# Nanobody side chains against a Domibacillus LexA-type domain

The target was a protein from Domibacillus containing a LexA repressor DNA-binding domain, and the sequence used may be just one domain of it.

Target sequence: MLKQLSARQQKMLLYINEFVRTKNYPPTIREIGEAVELKSASTVKGHLDRLKESGYVTWEDRKPRTLRVTEKFIL

The binder was a nanobody (VHH) of 115 residues, numbered sequentially like the target and not by an antibody scheme.

Starting sequence: QVQLVESGGGLVQAGGSLRLSCAASGFTISRAIMYWYRQAPGKEREWVAAIVARFDFIEYADSVKGRFTISRDNAKNTVYLQMNSLKPEDTAVYYCYVQRRRDYWGQGTQVTVSA

In silico complex, binder last:
């Protein structure tokens, strides 16, 4: 559902995508939190879990630094 | 074939205004994330503004907030950057950018702001 993303979640997606695109590795939970003004790592992780469930981000379990934004957001 | 063509650059005095256009073809901007970047001589290309068209979400670099406005006209498949209160530091080549399945850049338009 296109209107299900909050402004903070959209900022989070835009930040992650730009970071991966320019750095070729994902930002940390802390960096994401700072970018969207969330101090709690668990709150950031909660948003990321919901975004993964909705198909907007993905990562490989047990592999560090595999977080990325999917084509669902980009295309 | 995806293409981006920027226009509207030029020479302007400090304090002046310019409006840049980015005409897109090969895709519809209404579902894309459209970006403006700029590159000053001897410097790295830097992000200026983005519009997530599907959600009407807009973000700006801190250096341009309050002075620049990104907008779009879906019927013309065109993105705009209105630049007000221009400073010599804004002098750069301005690029339109879109990420599809790969990166697409326009060829850029020169903006020169004189003191």
């Amino acid at each position: 559902m296109l209107k299900q993303l909050s402004a903070r979640q959209q900022k989070m997606l835009l930040y992650i995508n730009e970071f991966v695109r320019t750095k070729n590795y994902p930002p940390t939970i802390r960096e994401i939190g700072e970018a969207v003004e969330l101090k709690s790592a668990s709150t950031v992780k909660g948003h990321l879990d919901r975004l993964k469930e909705s198909g907007y981000v993905t990562w490989e379990d047990r592999k560090p630094r595999t977080l990325r934004v999917t084509e669902k957001f980009i295309l | 074939q995806v293409q981006l063509v920027e226009s509207g650059g030029g020479l302007v005095q400090a304090g002046g205004s310019l409006r840049l256009s980015c005409a897109a073809s090969g895709f519809t901007i209404s579902r894309a994330i459209m970006y403006w970047y700029r590159q000053a001589p001897g410097k790295e290309r830097e992000w200026v503004a983005a519009i997530v068209a599907r959600f009407d979400f807009i973000e700006y670099a801190d250096s341009v907030k309050g002075r620049f406005t990104i907008s779009r006209d879906n019927a013309k498949n065109t993105v705009y950057l209105q630049m007000n209160s221009l400073k010599p530091e804004d002098t750069a080549v301005y690029y339109c950018y879109v990420q599809r399945r790969r990166d697409y850049w326009g060829q850029g338009t020169q903006v020169t702001v004189s003191a």

The site lay mostly on helices. The target offered hydrophobic side chains at Leu2, Leu14, Phe73, Ile74 and Leu75, and polar or charged ones at Gln10, Lys11, Asn17, Glu18 and Arg21. The starting nanobody met them with all three complementarity-determining regions (CDRs) and its framework residue Tyr37.

All structures and effects on binding came from computation, and none was measured. Each step made one change to the incumbent, the best design up to that point, and was judged against it.

## CDR3 opposite the target's Asn17 and Arg21

Step 1 was Y97F. The binder's Tyr97 had rested against the target's Arg21 and formed a hydrogen bond with it. Removing the hydroxyl was predicted to boost binding, and the variant became the incumbent. Phe97 still lay against the arginine, which now formed a salt bridge with the binder's Asp103. The ring probably supplied the useful packing, while a carboxylate may have suited the positive charge better than the hydroxyl had.

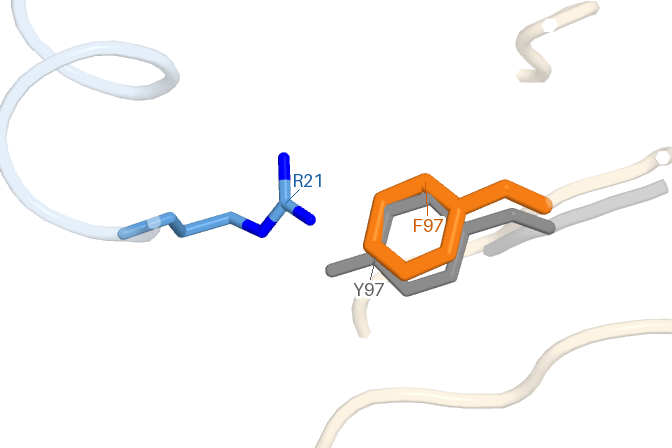
Y97F beside the target's Arg21, with the old side chain in gray, the new one in orange and the target's residue in blue. Throughout, dashed lines are the polar contacts of just the one model drawn; only those that persist from model to model count as bonds in the text.

Step 2, Q99T, replaced a glutamine that hydrogen-bonded to the target's Asn17 and touched its Arg21 and Ile74. The change was predicted to diminish binding and was dropped. Of those partners, Thr99 retained only Arg21. Contacts also shifted elsewhere: the binder's Arg31 and Arg54 picked up the target's Leu75, for example, while the binder's Val52 and Phe57 lost the target's Leu14 and Ala7, respectively. Threonine, though polar, was probably too short to span the gap that glutamine had bridged.

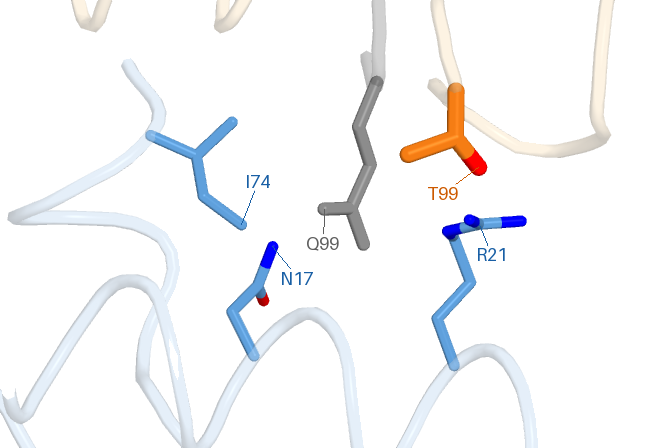
Q99T with the target's Asn17, Arg21 and Ile74.

Step 3, Q99L, exchanged the same glutamine, with its bond to the target's Asn17, for a hydrophobic residue. Predicted binding diminished sharply, and Gln99 stayed. The complex could not be modelled with confidence, so no new contacts could be read. Leucine has no hydrogen-bonding side chain, and together with the threonine result this suggested a need for both reach and a polar tip.

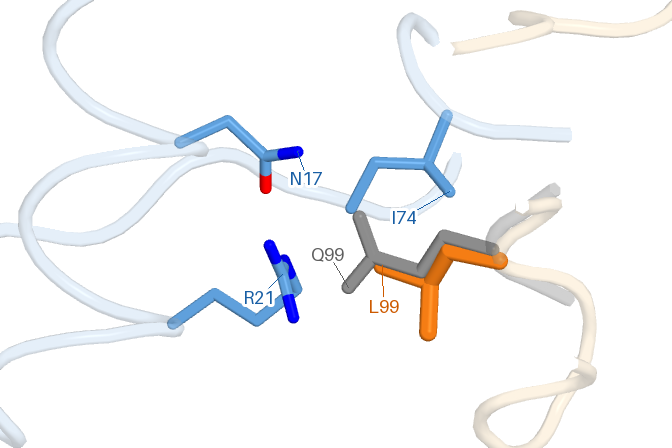
Q99L with the target's Asn17, Arg21 and Ile74.

## The CDR2 loop

In step 4, A53V enlarged a binder residue that had no steady contact with the target. The change was predicted to boost binding and was carried forward. Val53 had no steady contact either. The target's Leu14 exchanged the binder's Tyr35 for Glu59 as a neighbour, and Glu59 lost its salt bridge to the target's Lys11. These shifts did not explain the gain, although a branched side chain might have helped to set the loop's shape.

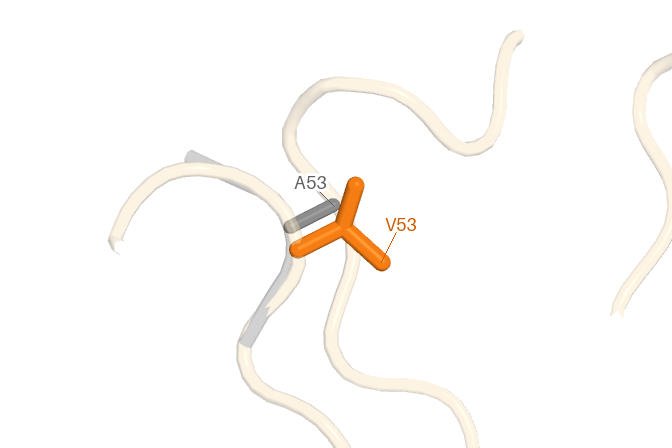
A53V, with no target residue near enough to be drawn.

Step 5 was F55T, at a binder phenylalanine that leaned on the target's Leu5 and Gln10. A boost in binding was predicted, and Thr55 joined Phe97 and Val53 in the incumbent. The threonine touched the target's Leu2 and Gln10 and added a hydrogen bond to the latter. The binder's Arg54 settled against Leu2 while giving up a hydrogen bond to the backbone of the target's Lys72, and the binder's Glu59 recovered its salt bridge. Threonine's compact pairing of a methyl and a hydroxyl seemed to match this partly greasy, partly polar corner.

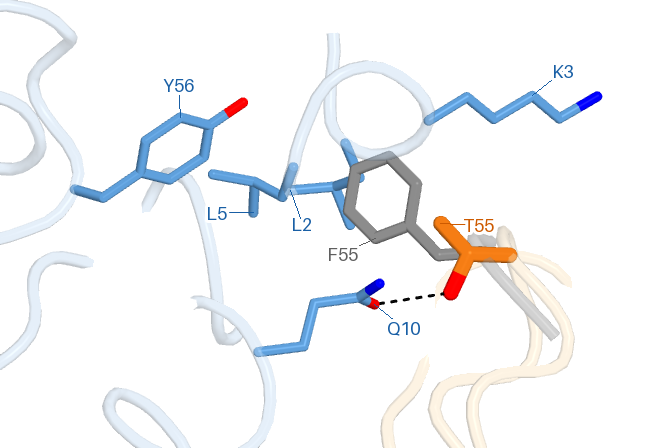
F55T among the target's Leu2, Lys3, Leu5, Gln10 and Tyr56.

Step 6, I58Q, put a polar residue in place of a binder isoleucine with no lasting target contact. Predicted binding was essentially unchanged, so Ile58 remained. Gln58 also stayed clear of the target, which probably explained why its chemistry mattered so little.

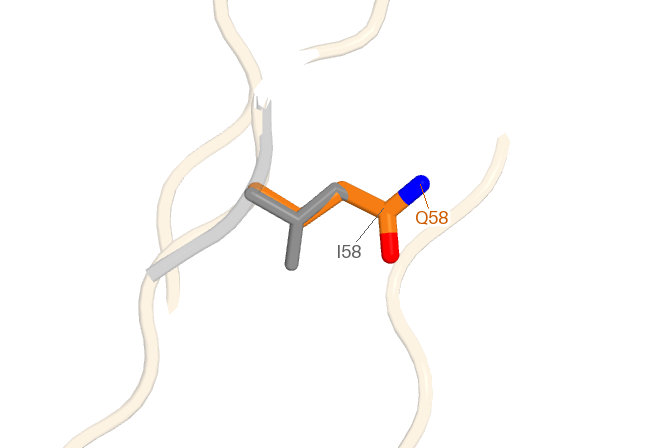
I58Q, with no target residue within drawing range.

## Positions in CDR1 and CDR3

Step 7 introduced T28P in CDR1, where the threonine had no regular partner on the target. The modelled effect on binding was negligible, and the incumbent stood. Pro28 found no partner either. Proline restricts the backbone, but any stiffening here brought no evident benefit.

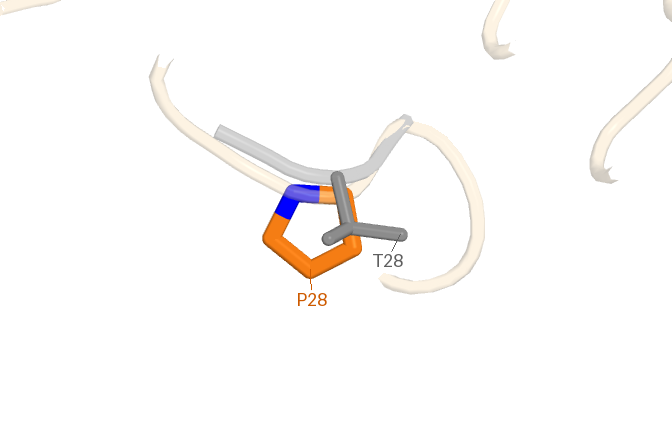
T28P, with no target residue close by.

Step 8, R102G, removed a CDR3 arginine side chain that did not steadily engage the target. Binding was predicted to stay about level, and the change was not kept. Gly102 made no steady contact, though the binder's neighbouring Arg101 came to rest against the target's Glu71. The charge at position 102 appeared dispensable.

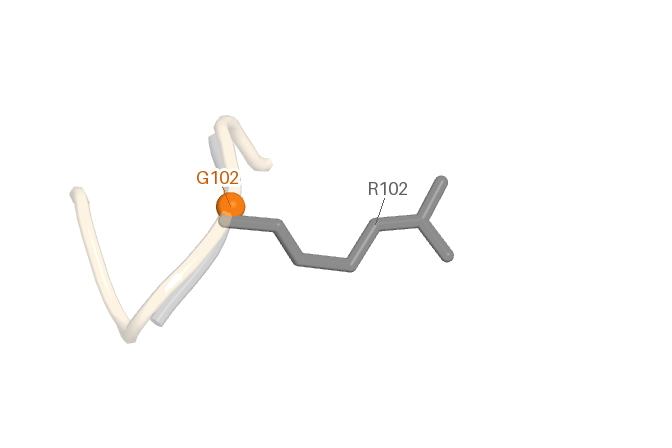
R102G, with no target residue near enough to show.

In step 9, I29V trimmed a CDR1 isoleucine that lay off the contact surface. This made no appreciable difference to predicted binding, and Ile29 was retained. Val29 likewise stayed off the target, so the missing carbon presumably cost the interface nothing.

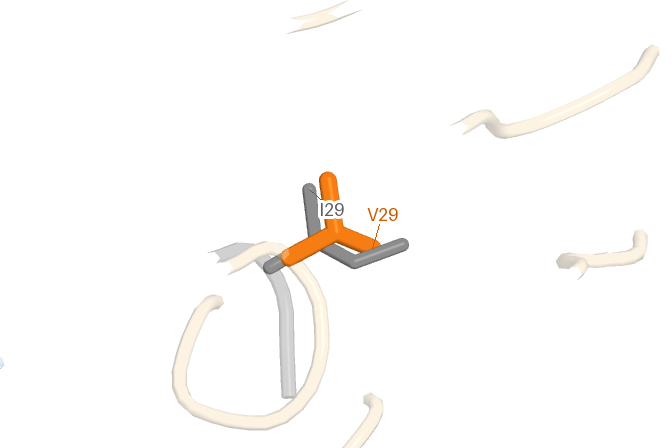
I29V, drawn without target residues because none lay close enough.

Step 10 was I33A. The binder's Ile33, also in CDR1, had nestled against the target's Leu14 and Phe73. Shortening it was predicted to diminish binding, and the change was rejected. Ala33 only grazed Leu14 and no longer reached Phe73. A lone methyl group probably left this hydrophobic patch poorly covered.

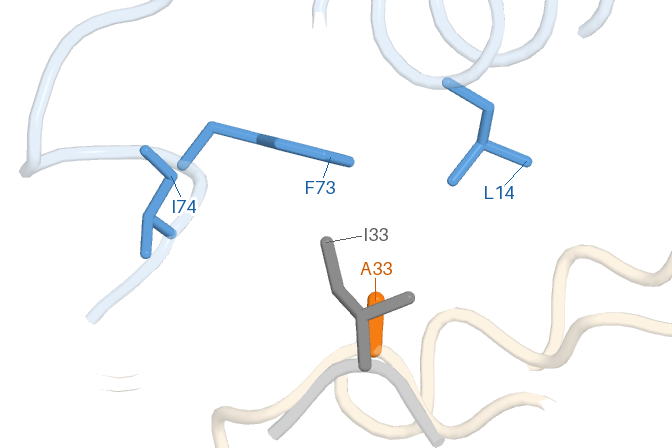
I33A facing the target's Leu14, Phe73 and Ile74.

## Across the binding face

Step 11, T55Q, returned to the binder threonine that touched the target's Leu2 and hydrogen-bonded to its Gln10. With glutamine there, predicted binding diminished, so Thr55 stayed. Gln55 touched Gln10 without the hydrogen bond and lost Leu2, and the salt bridge from the binder's Glu59 to the target's Lys11 disappeared. Polarity alone was apparently not enough. Since both phenylalanine and glutamine fared worse than threonine, a short side chain with a well-placed hydroxyl seemed the better fit.

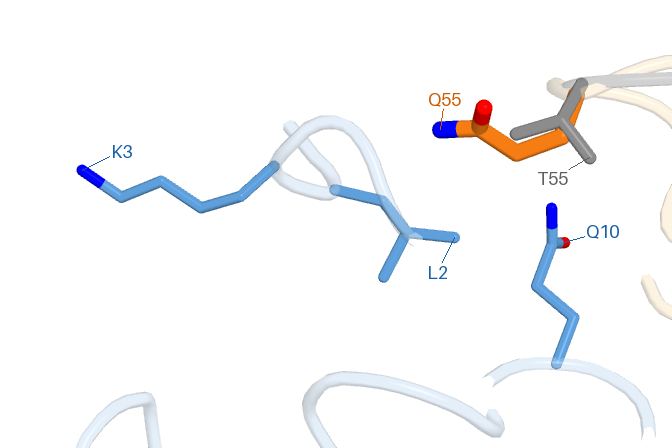
T55Q with the target's Leu2, Lys3 and Gln10.

Step 12 applied Q99T again, now with Val53 and Thr55 in the binder. Gln99 still bonded to the target's Asn17 and touched its Arg21 and Ile74. This time the change was predicted to diminish binding greatly, and it was again discarded. Thr99 once more held only Arg21. The new contacts seen elsewhere in step 2 did not appear, which may have contributed to the heavier penalty.

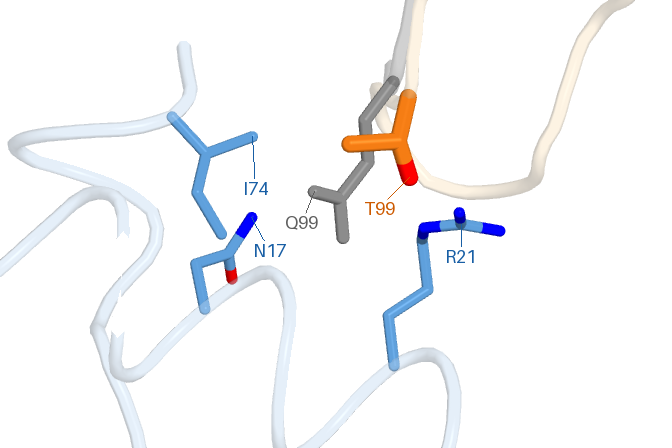
Q99T in the binder carrying Val53 and Thr55, with the target's Asn17, Arg21 and Ile74.

Step 13, F97L, replaced the binder's ring against the target's Arg21 with an aliphatic side chain. The prediction was for diminished binding, and Phe97 was kept. Leu97 scarcely reached the arginine, and a new hydrogen bond from the binder's Tyr35 to the target's Asn17 did not compensate. Aromatic rings offer arginine a broad, electron-rich face, which may be why both tyrosine and phenylalanine had maintained that contact.

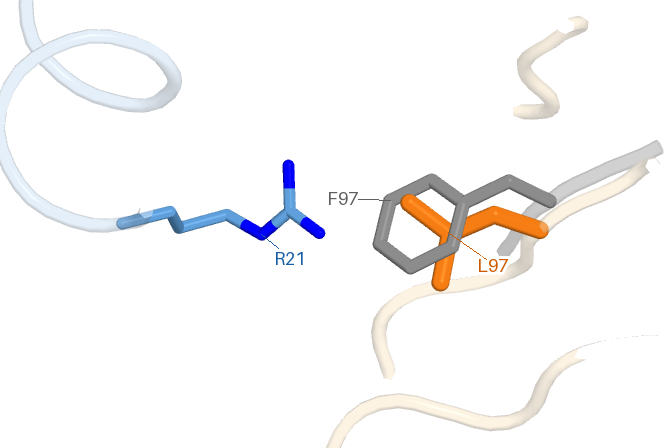
F97L beside the target's Arg21.

In step 14, E59G removed the binder side chain that lay along the target's Lys11 and formed a salt bridge with it. Binding was predicted to diminish, leaving the incumbent in place. Gly59 had no steady target contact. Losing the charge pair was a plausible cause, but glycine also removed packing and loosened the backbone, and these effects could not be separated.

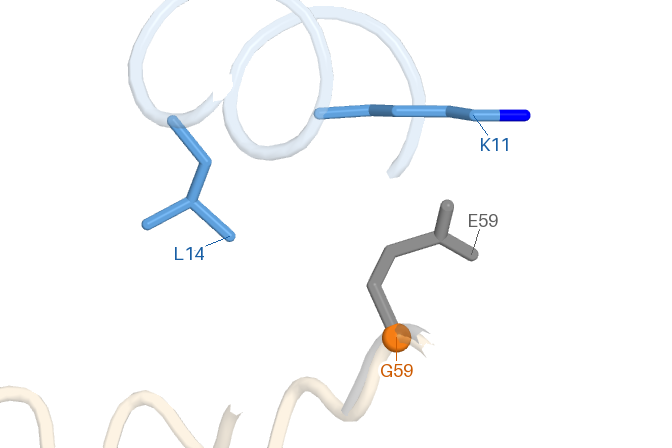
E59G near the target's Lys11 and Leu14.

Step 15, I33Y, put a large aromatic residue where the binder's isoleucine met the target's Leu14 and Phe73. It was predicted to diminish binding severely and was set aside. No reliable arrangement of the complex emerged. Tyrosine may have been too bulky or too polar for the space, and with alanine also disfavored, the patch seemed to call for a medium-sized hydrophobic residue.

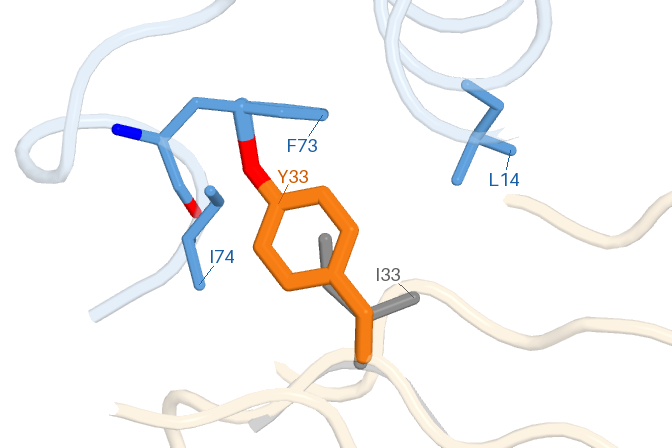
I33Y with the target's Leu14, Phe73 and Ile74.

Step 16 was R100W, at a CDR3 arginine that lay against the target's Leu75. Tryptophan diminished predicted binding and was not adopted. Trp100 made no steady target contact, and the binder's Glu59 again lost its salt bridge. Arginine's flexible chain could probably follow the end of the target more easily than a rigid double ring, so extra hydrophobic area did not translate into packing.

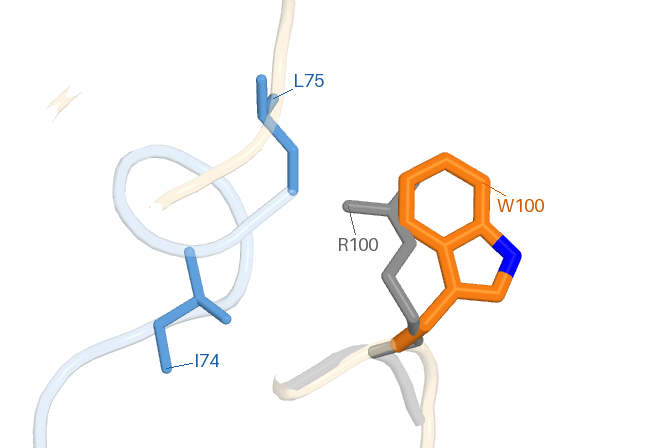
R100W near the target's Ile74 and Leu75.

## The resulting design

The best design overall was the incumbent from step 5, Y97F+A53V+F55T. Its interface was modelled with confidence, and the combined changes were predicted to boost binding greatly over the start.

Final sequence: QVQLVESGGGLVQAGGSLRLSCAASGFTISRAIMYWYRQAPGKEREWVAAIVVRTDFIEYADSVKGRFTISRDNAKNTVYLQMNSLKPEDTAVYYCFVQRRRDYWGQGTQVTVSA

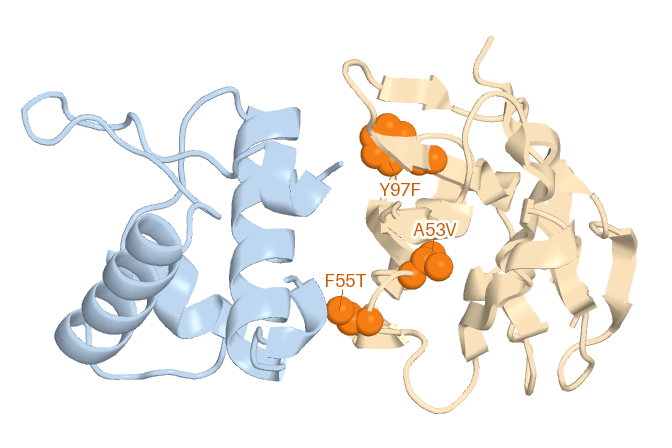
The whole final complex, with the target in pale blue, the binder in pale orange and the side chains that differ from the start as orange spheres.

## What this target wanted from a binder

The predictions favored medium-sized hydrophobic cover for the target's Leu14 and Phe73, supplied by the binder's Ile33 alongside Val52. Around it, they favored a long, polar Gln99 for the target's Asn17, a Phe97 ring for its Arg21, a compact Thr55 for its Leu2 and Gln10, and an acidic Glu59 for its Lys11. The binder's flexible Arg100 suited the target's Leu75, and Val53 was preferred to alanine for reasons the contacts did not reveal.

Other binder residues contributed contacts but were never varied. Tyr37 hydrogen-bonded to the target's Glu18 and Arg21, Arg54 touched its Leu2, and Phe57 covered its Ala7, Gln10, Lys11 and Leu14. The binder's Arg101 and Asp103 formed salt bridges with the target's Glu71 and Arg21, respectively.

The predictions argued most strongly against replacing Gln99 with a short or nonpolar residue and against tyrosine at binder position 33. They also disfavored alanine at 33, larger side chains at 55, glycine at 59, leucine at 97 and tryptophan at 100. The changes tried at binder positions 28, 29, 58 and 102, all off the contact surface, left predicted binding about where it was.